# Minibinder substitutions against an exonuclease domain-containing protein

The target is an exonuclease domain-containing protein from Multicrustacea.

Target sequence: MATKRLAKKHGLVQKRRIEHPLCPGTGQAKQEFDYLLVLDFESTCWEVKSHTPKPEIIEFPAVLLDLQTGEILAEFQQYVMPVEQPILSSFCTALTGITQRQVETGVPLGTCLVLFSRWIRELCKQYHMTFSTTLPGKRVTTATWSDWDLGICLHQECLRKKLKKPDFFNIWLDVRLSYKNFYRRSPKGLAGALQDLGMVFKGREHSGIVDARNTAILISRMVCDGCILTVTSSLTSCT

Starting binder sequence: SLEDELKETFEKLDEDQAYDFLQKFFNSDDSFEVLKRFFDKYGLDDFDDDFDFDDVEGFLFNLYYYFFKH

Structure prediction before any mutation:
């Protein structure tokens, strides 16, 4: 399915429109991907006031989900040191649970991206997977709850700081949109999406790694219910 | 205040409306025009041409995070 060329029509984040919901319960349709790399960033934040600083990522989690088994195969967890606003607000700590000590012992975003790319290369070897649509191997793509993490959060910080990010971050699956289309209902956040299916959110909400795990759990349930997961979103080369 | 008006407006938006505005604001060539269209659409007070986009970028990101990512 989708390559970067699907994203070329506008200079904005483009959503791939799904004209009809996928039929639940067919059971015979093959998933397009073998794995999903599920991410959920946390950023610096403040009480809603005038003239707030630009945000910086402070937690960079990812989990690798096997779509056939529903098993989380690997996790990446890295606290990220904010360099523009190095002192966290008390609001941010209260909301995210991330402490000043954790970010001070973390790494800058550029270093985090290098560590992440190394981790991904090792996973690609271990599981014989590729983000490419043309190379041989098992298929993987990224997934997030909403377009925010990859469409604005990481993208804008990397642009501002002149950081190169892996190209596979430019195409992703928006789990919230896939959920809405498949179940024909608008979920109230990730926890609400789980609750609507009779599932329980496990752990502390608004912890990035916890949210990534729960998103993966939700995806596994969607697959079991017959949802066929496809790329929904991409960043275009507009300037 | 303008901040209070923006907060009240964002509180009433659904996530898709808010995200569409913000990705256009952050990713388009003319963020000022995107912001003006948003103000016109929701009946907000105009802002003058001396508007500081660096200040508003942080504010808008934080506002979205507060209502929708939070």
């Amino acid at each position: 399915m989708a390559t970067k060329r699907l994203a070329k029509k506008h200079g904005l984040v483009q959503k791939r429109r799904i004209e009809h919901p996928l039929c639940p319960g067919t059971g015979q349709a093959k998933q397009e991907f073998d794995y999903l790399l599920v991410l959920d960033f946390e950023s610096t934040c403040w009480e809603v006031k005038s003239h707030t600083p630009k945000p910086e990522i402070i937690e960079f989690p990812a989990v690798l989900l096997d779509l056939q088994t529903g098993e989380i195969l690997a996790e990446f967890q890295q606290y990220v040191m904010p360099v523009e606003q190095p002192i966290l607000s008390s609001f941010c700590t209260a909301l995210t649970g991330i402490t000043q000590r954790q970010v001070e012992t973390g790494v800058p975003l550029g270093t985090c991206l290098v560590l992440f790319s190394r981790w991904i290369r090792e996973l690609c070897k271990q599981y014989h997977m590729t983000f490419s649509t043309t190379l041989p191997g098992k298929r993987v793509t990224t997934a997030t709850w909403s377009d925010w993490d990859l469409g604005i959060c990481l993208h804008q910080e990397c642009l501002r700081k002149k950081l190169k990010k892996p190209d596979f971050f430019n195409i992703w699956l928006d789990v919230r949109l896939s959920y809405k289309n498949f179940y024909r209902r608008s979920p109230k956040g990730l926890a609400g999406a789980l609750q609507d299916l009779g599932m329980v959110f496990k752990g502390r909400e608004h912890s990035g790694i916890v949210d990534a795990r729960n998103t993966a759990i939700l995806i596994s349930r969607m697959v079991c219910d017959g949802c066929i997961l496809t790329v929904t979103s991409s960043l275009t080369s507009c300037t | 205040s303008l901040e209070d008006e923006l907060k009240e407006t964002f509180e009433k938006l659904d996530e898709d409306q808010a995200y569409d505005f913000l990705q256009k604001f952050f990713n388009s060539d003319d963020s000022f025009e995107v912001l003006k269209r948003f103000f016109d659409k929701y009946g907000l007070d105009d802002f003058d041409d001396d508007f500081d986009f660096d200040d508003v970028e942080g504010f808008l990101f934080n506002l979205y995070y507060y209502f929708f990512k939070h």

All structures and effects on binding described here are predicted by computation, not measured.

## 1. Y65F

Binder Y65, in helix 4, hydrogen-bonds to target E42 and rests against C45 and L95. The Y65F mutant ranks worse than the starting sequence, which remains the working design. Phenylalanine keeps the packing but has no hydroxyl for E42, so the ring may suit this site less well without its polar tip.

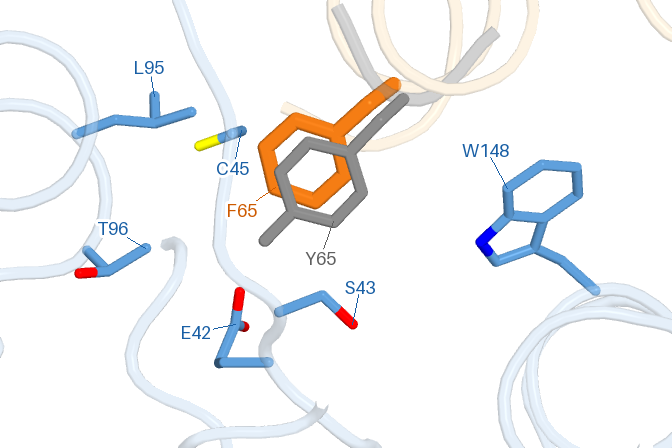
Y65F near target E42, C45 and L95, with the old side chain gray, the new one orange and target residues blue. Throughout, dashed lines are the polar contacts of just the one model drawn; a bond that most other predictions lack is treated as absent in the text.

## 2. Y65K and K69R

Y65K replaces the same tyrosine, while K69R changes a helix 4 lysine that forms salt bridges with target D40 and D149 and lies against W148. The pair ranks far worse and is dropped. No reliable binding arrangement emerges. A charge amid the packing at 65 or a bulkier group at 69 could be responsible.

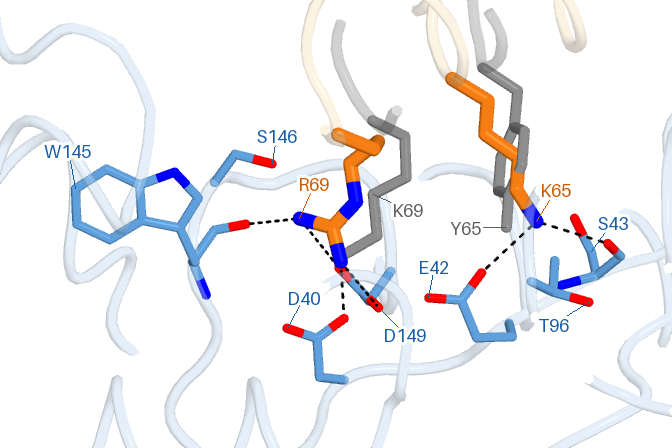
Y65K and K69R with target D40, E42 and D149.

## 3. K24I and F26L

In binder helix 2, K24 has no consistent target contact, whereas F26 touches target I152 and Q156 and hydrogen-bonds to Q156 through its backbone. Together, K24I and F26L are expected to reduce affinity and are not kept. The binder shifts, leaving L26 touching only I152 and I24 still without a partner. Binder Y19, N27 and D54 lose links to target W148, Q156 and K54, respectively. The shift plausibly explains the decline, but neither substitution is isolated.

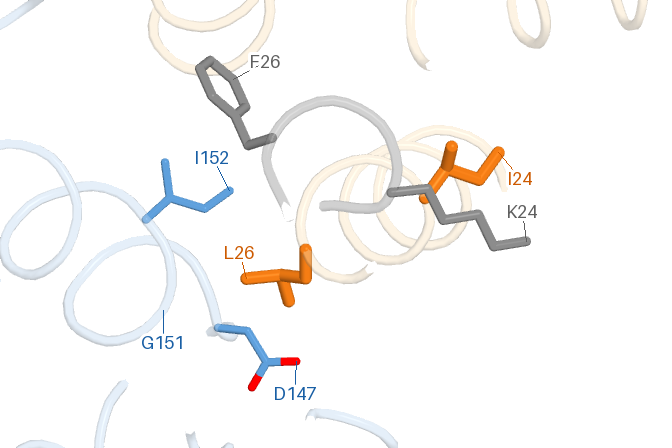
K24I and F26L near target D147, G151 and I152, with the old binder overlaid on the new pose.

## 4. Y65M

Y65M removes the binder ring that contacts target E42, C45 and L95. The ranking is essentially unchanged, and tyrosine stays. Methionine lies against C45, P55 and W148, while binder D54 loses its salt bridge. The E42 hydrogen bond thus appears dispensable if a flexible side chain finds other packing, which phenylalanine does not.

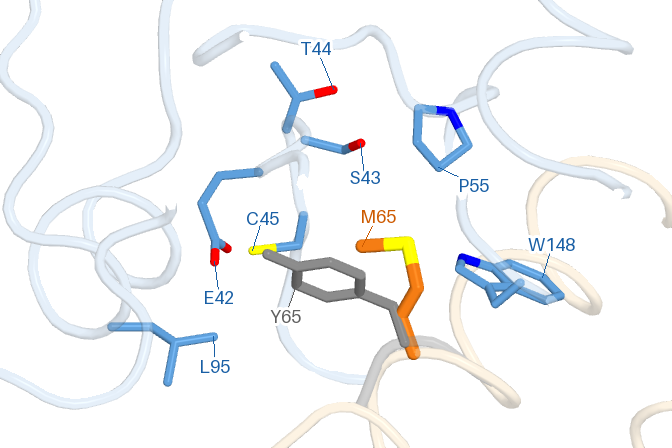
Y65M among target E42, C45, P55, L95 and W148.

## 5. K7R

Binder K7, in helix 1, leans on target V48. K7R ranks about the same and is set aside. Arginine keeps that contact, probably because either long side chain can cover a valine. Binder K69 also gains a hydrogen bond to the target W145 backbone, without evident benefit.

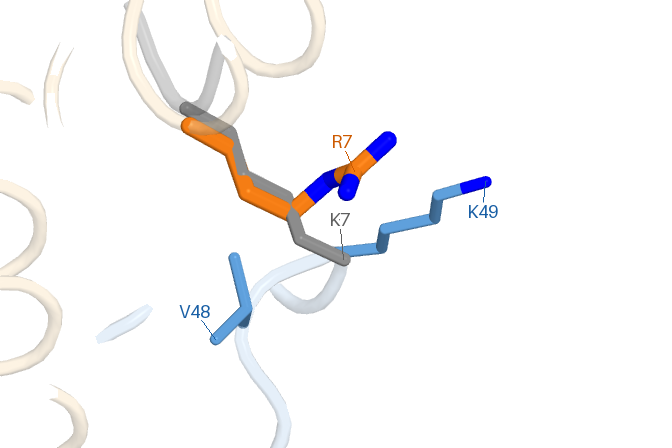
K7R beside target V48 and K49.

## 6. F61M

Binder F61, in helix 4, sits against target P55, W148, I152 and C153. F61M is expected to enhance affinity, and this mutant becomes the working design. Methionine retains P55 and W148. Binder E15 and K69 gain hydrogen bonds to target S146 and the W145 backbone, while F26, N27 and D55 lose theirs. A flexible side chain may fit this largely hydrophobic site more easily than a rigid ring.

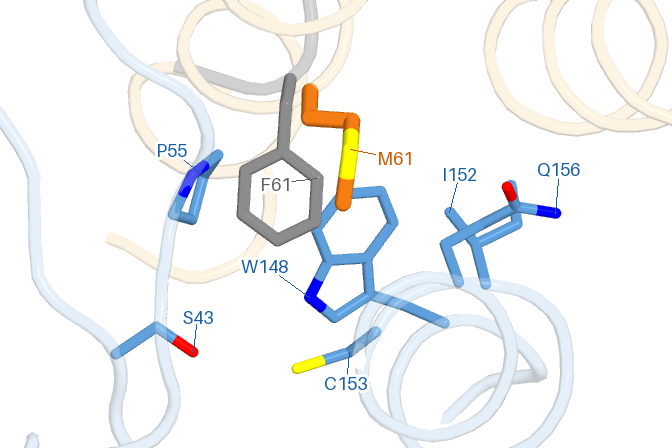
F61M amid target P55, W148, I152 and C153.

## 7. F26L

Binder F26 now simply packs against target I152 and Q156. On its own, F26L ranks better and is carried forward. Leucine keeps both contacts. Binder N27 regains its hydrogen bond to Q156 and reaches L12, and F59 touches target K49, although E15 loses its bond to S146. The smaller residue may let helix 2 settle more closely. The contrast with mutant 3 could reflect either the presence of M61 or the absence of K24I.

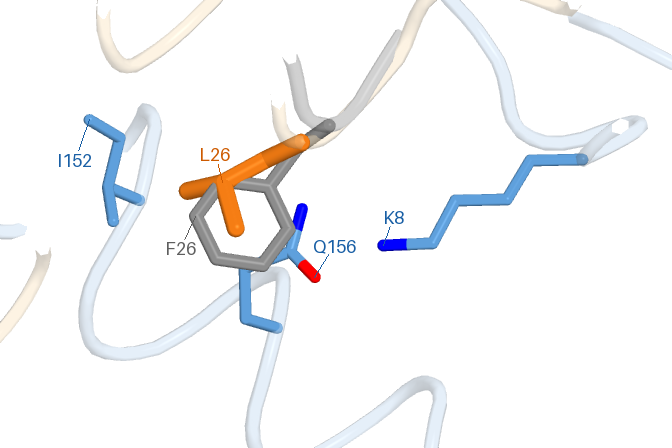
F26L next to target K8, I152 and Q156.

## 8. E3F

Binder E3, in helix 1, only grazes target H51 in the working design. E3F makes no clear difference to the ranking and is not adopted here. The ring lies against target S50 and H51, and binder F59 also reaches S50, but N27 loses L12. Extra packing on this polar loop seems to add little by itself.

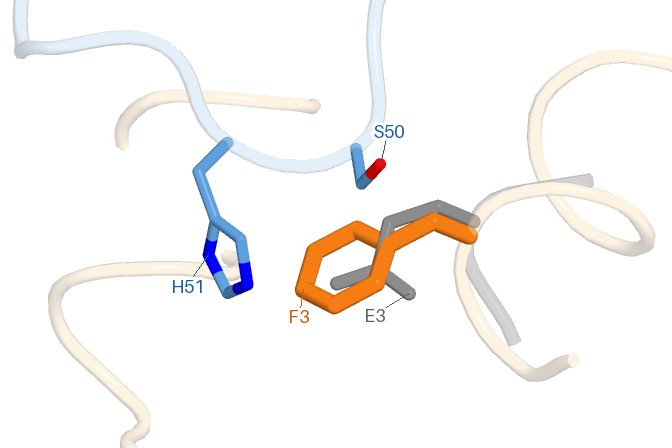
E3F at target S50 and H51.

## 9. D54K

D54K reverses the charge of a binder helix 4 residue that forms a salt bridge with target K54. Predicted affinity holds steady, and aspartate is retained. The new lysine has no lasting target contact, suggesting that the bridge contributes little, as is common for charge pairs exposed to water.

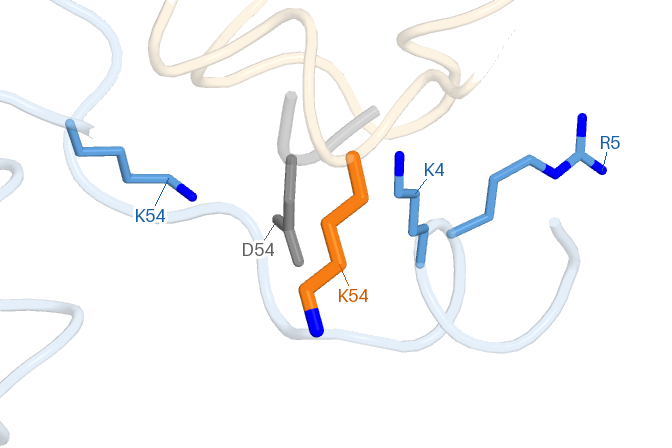
Binder D54K near target K4, R5 and K54.

## 10. M61F

M61F restores the original ring where binder M61 now touches target P55, W148 and Q156. The mutant ranks far worse, so methionine stays. Phenylalanine contacts P55, I152 and Q156 but not W148, while binder Y19 gains W148 and F59 gains S50. These contacts hardly explain so large a decline. With mutants 3 and 6, it suggests that the ring fits poorly here, particularly alongside L26.

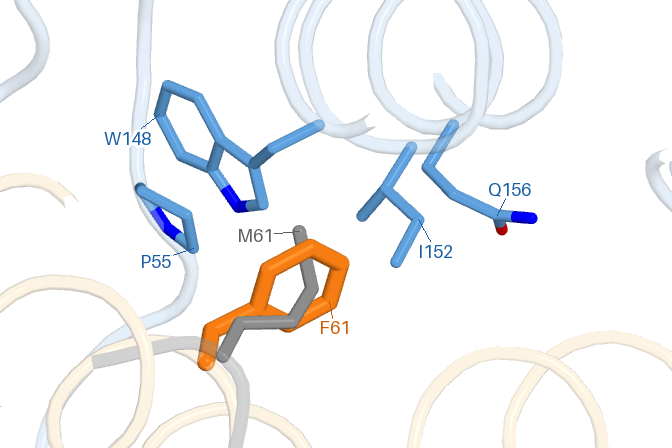
M61F with target P55, W148, I152 and Q156.

## 11. E15Q

Binder E15, in helix 2, lies against target R176 and forms a salt bridge with it. E15Q is expected to reduce affinity and is discarded. Glutamine still touches R176 and hydrogen-bonds to it, while binder K69 loses its bond to the W145 backbone. Because the two side chains are similar in shape, the missing charge is the likely cause.

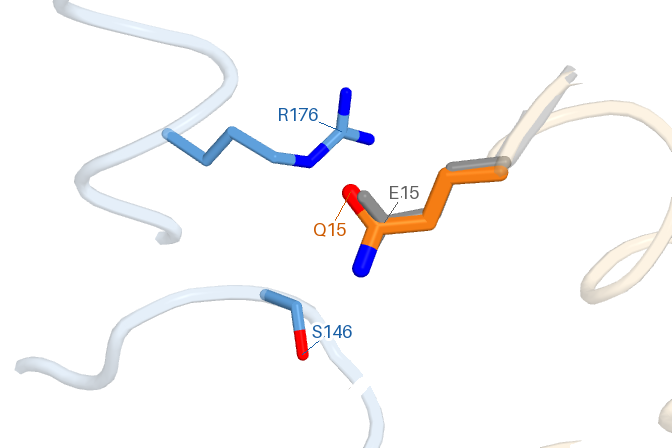
E15Q near target S146 and R176.

## 12. E3F and Y66V

E3F again replaces the binder glutamate that brushes target H51, and Y66V shrinks a helix 4 residue resting on target V48 and F91. The combination ranks better, and both substitutions enter the working design. F3 covers S50 and H51, and V66 keeps the tyrosine's partners. Binder F59 reaches S50, while Y65 adds packing against target S43 and a hydrogen bond to its backbone. Since E3F alone is neutral, the gain probably comes from Y66V or from the pairing, perhaps because valine lets helix 4 sit closer.

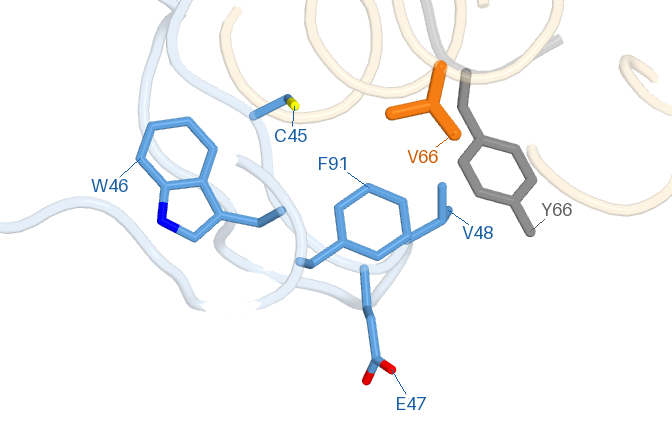
Y66V beside target V48 and F91.

## 13. Y19M

Binder Y19, in helix 2, contacts target D147 and I152. With Y19M the ranking stays level, and the working design stands. Methionine keeps both contacts and adds W148, but binder N27 loses its hydrogen bond to Q156. The site apparently does not require an aromatic ring.

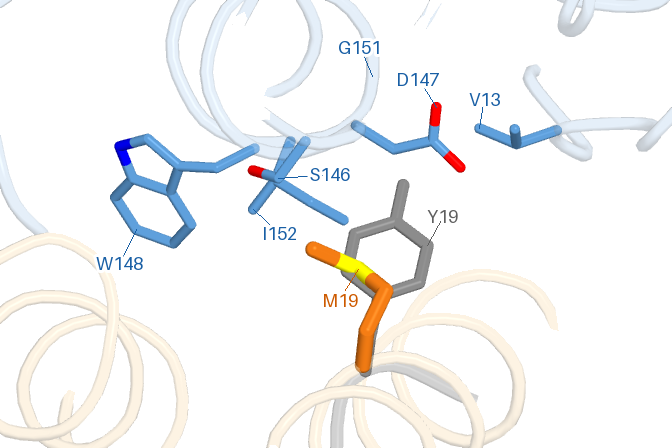
Y19M near target D147, W148 and I152.

## 14. D55E

Binder D55, in helix 4, hydrogen-bonds to target H51. D55E leaves predicted affinity much as it was and is not kept. Glutamate preserves the bond and also packs against the histidine, so either acid seems able to serve it.

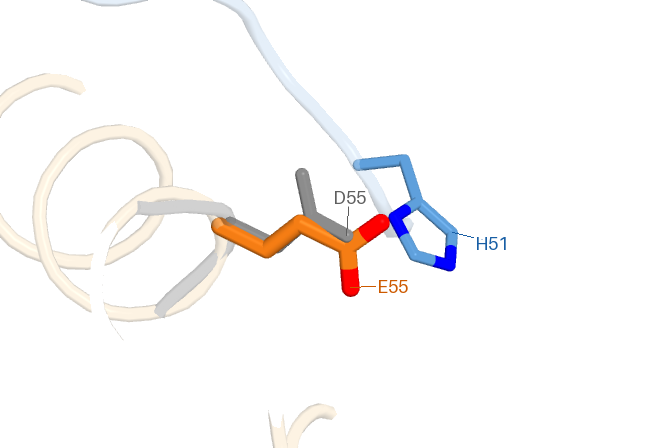
D55E facing target H51.

## 15. Y19M and Y64F

Y19M, at the binder position touching target D147 and I152, is joined by Y64F, at a helix 4 position lying against target W148. This mutant ranks on a par with the working design and does not replace it. M19 again adds W148, which F64 still contacts. Binder Q23 reaches target V13, while N27 loses its bond to Q156. Neither tyrosine hydroxyl appears important.

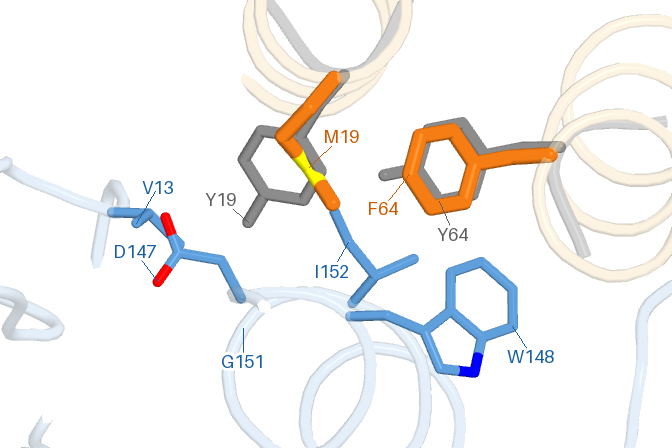
Y19M and Y64F around target D147, W148 and I152.

## 16. D4E and F67Q

Binder D4, in helix 1, has no regular target partner, and F67, in helix 4, makes only glancing contact with target V48. D4E with F67Q leaves the ranking about where it was, and neither is retained. The new residues make no persistent target contacts, although the binder K69 backbone gains a hydrogen bond to target H206. Both positions are probably peripheral.

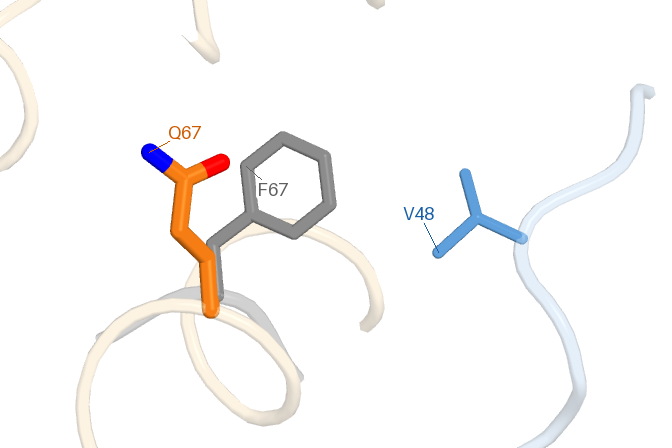
F67Q near target V48.

## 17. Y64F

Y64F alone removes the hydroxyl from the binder ring that rests on target W148. No appreciable change in affinity is expected, and tyrosine remains. Phenylalanine preserves the contact, though binder L22 loses its own with W148. As in mutant 15, the ring seems sufficient.

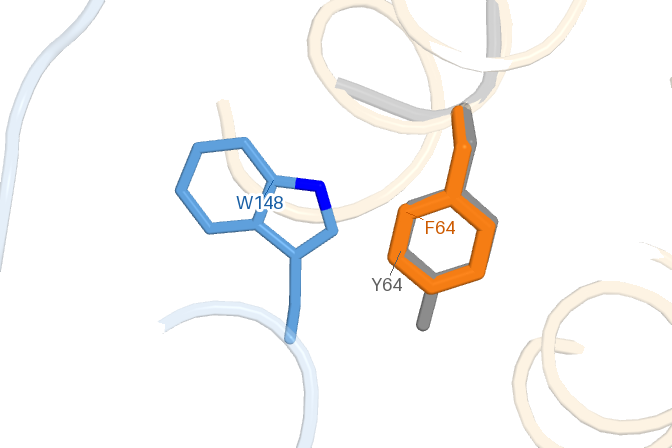
Y64F against target W148.

## 18. N27D and F53V

Binder N27, in helix 2, touches target L12 and hydrogen-bonds to Q156, while F53, in helix 4, lies against target A2, T3 and K4. The N27D and F53V mutant ranks similarly and is not adopted. D27 keeps only L12, V53 loses steady contact, and binder Q23 gains target L12 and V13. The lost contacts may be minor, or offset by the new ones.

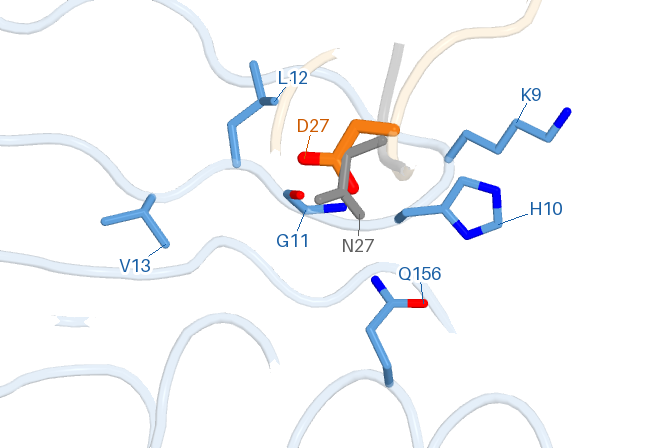
N27D near target L12, V13 and Q156.

## Final design and what the predictions favor

The best design is mutant 12, which carries E3F, F26L, F61M and Y66V. It ranks far better than the starting binder, and its interface is predicted with confidence.

Final binder sequence: SLFDELKETFEKLDEDQAYDFLQKFLNSDDSFEVLKRFFDKYGLDDFDDDFDFDDVEGFLMNLYYVFFKH

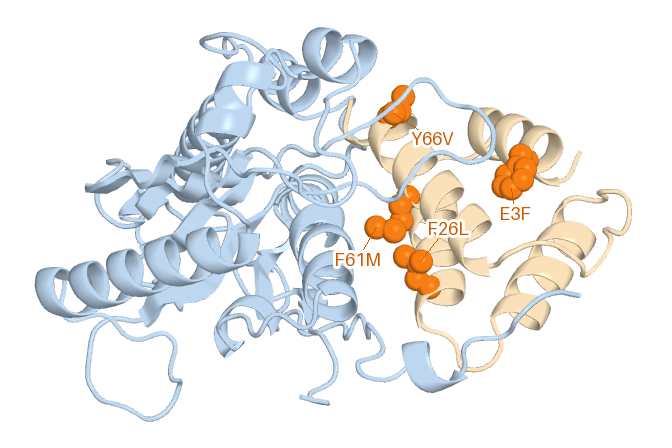
The final complex, with the target pale blue, the binder pale orange and side chains that differ from the start as orange spheres.

The predictions favor an interface carried by binder helices 2 and 4, with moderately sized hydrophobic residues at several positions. These are methionine at 61 against target P55, I152 and Q156, leucine at 26 against I152 and Q156 when M61 is present, and valine at 66 against V48 and F91, tested only with F3. Target W148 is well served by either tyrosine or phenylalanine at binder 64, and tyrosine or methionine suits 19.

Among polar contacts, the predictions favor an acid at binder 15 facing target R176. Binder 65 suits tyrosine, which bonds to target E42 and the S43 backbone, although methionine is tolerated in the starting design. Binder D16 pairs with target R176 and K180, and K69 with D40 and D149, but neither is varied alone. Binder positions 7, 54 and 55 tolerate the substitutions tried, as do 4 with 67 and 27 with 53.

The changes to avoid are phenylalanine at 61 or 65, neutral glutamine at 15, Y65K combined with K69R, and K24I combined with F26L while F61 is present.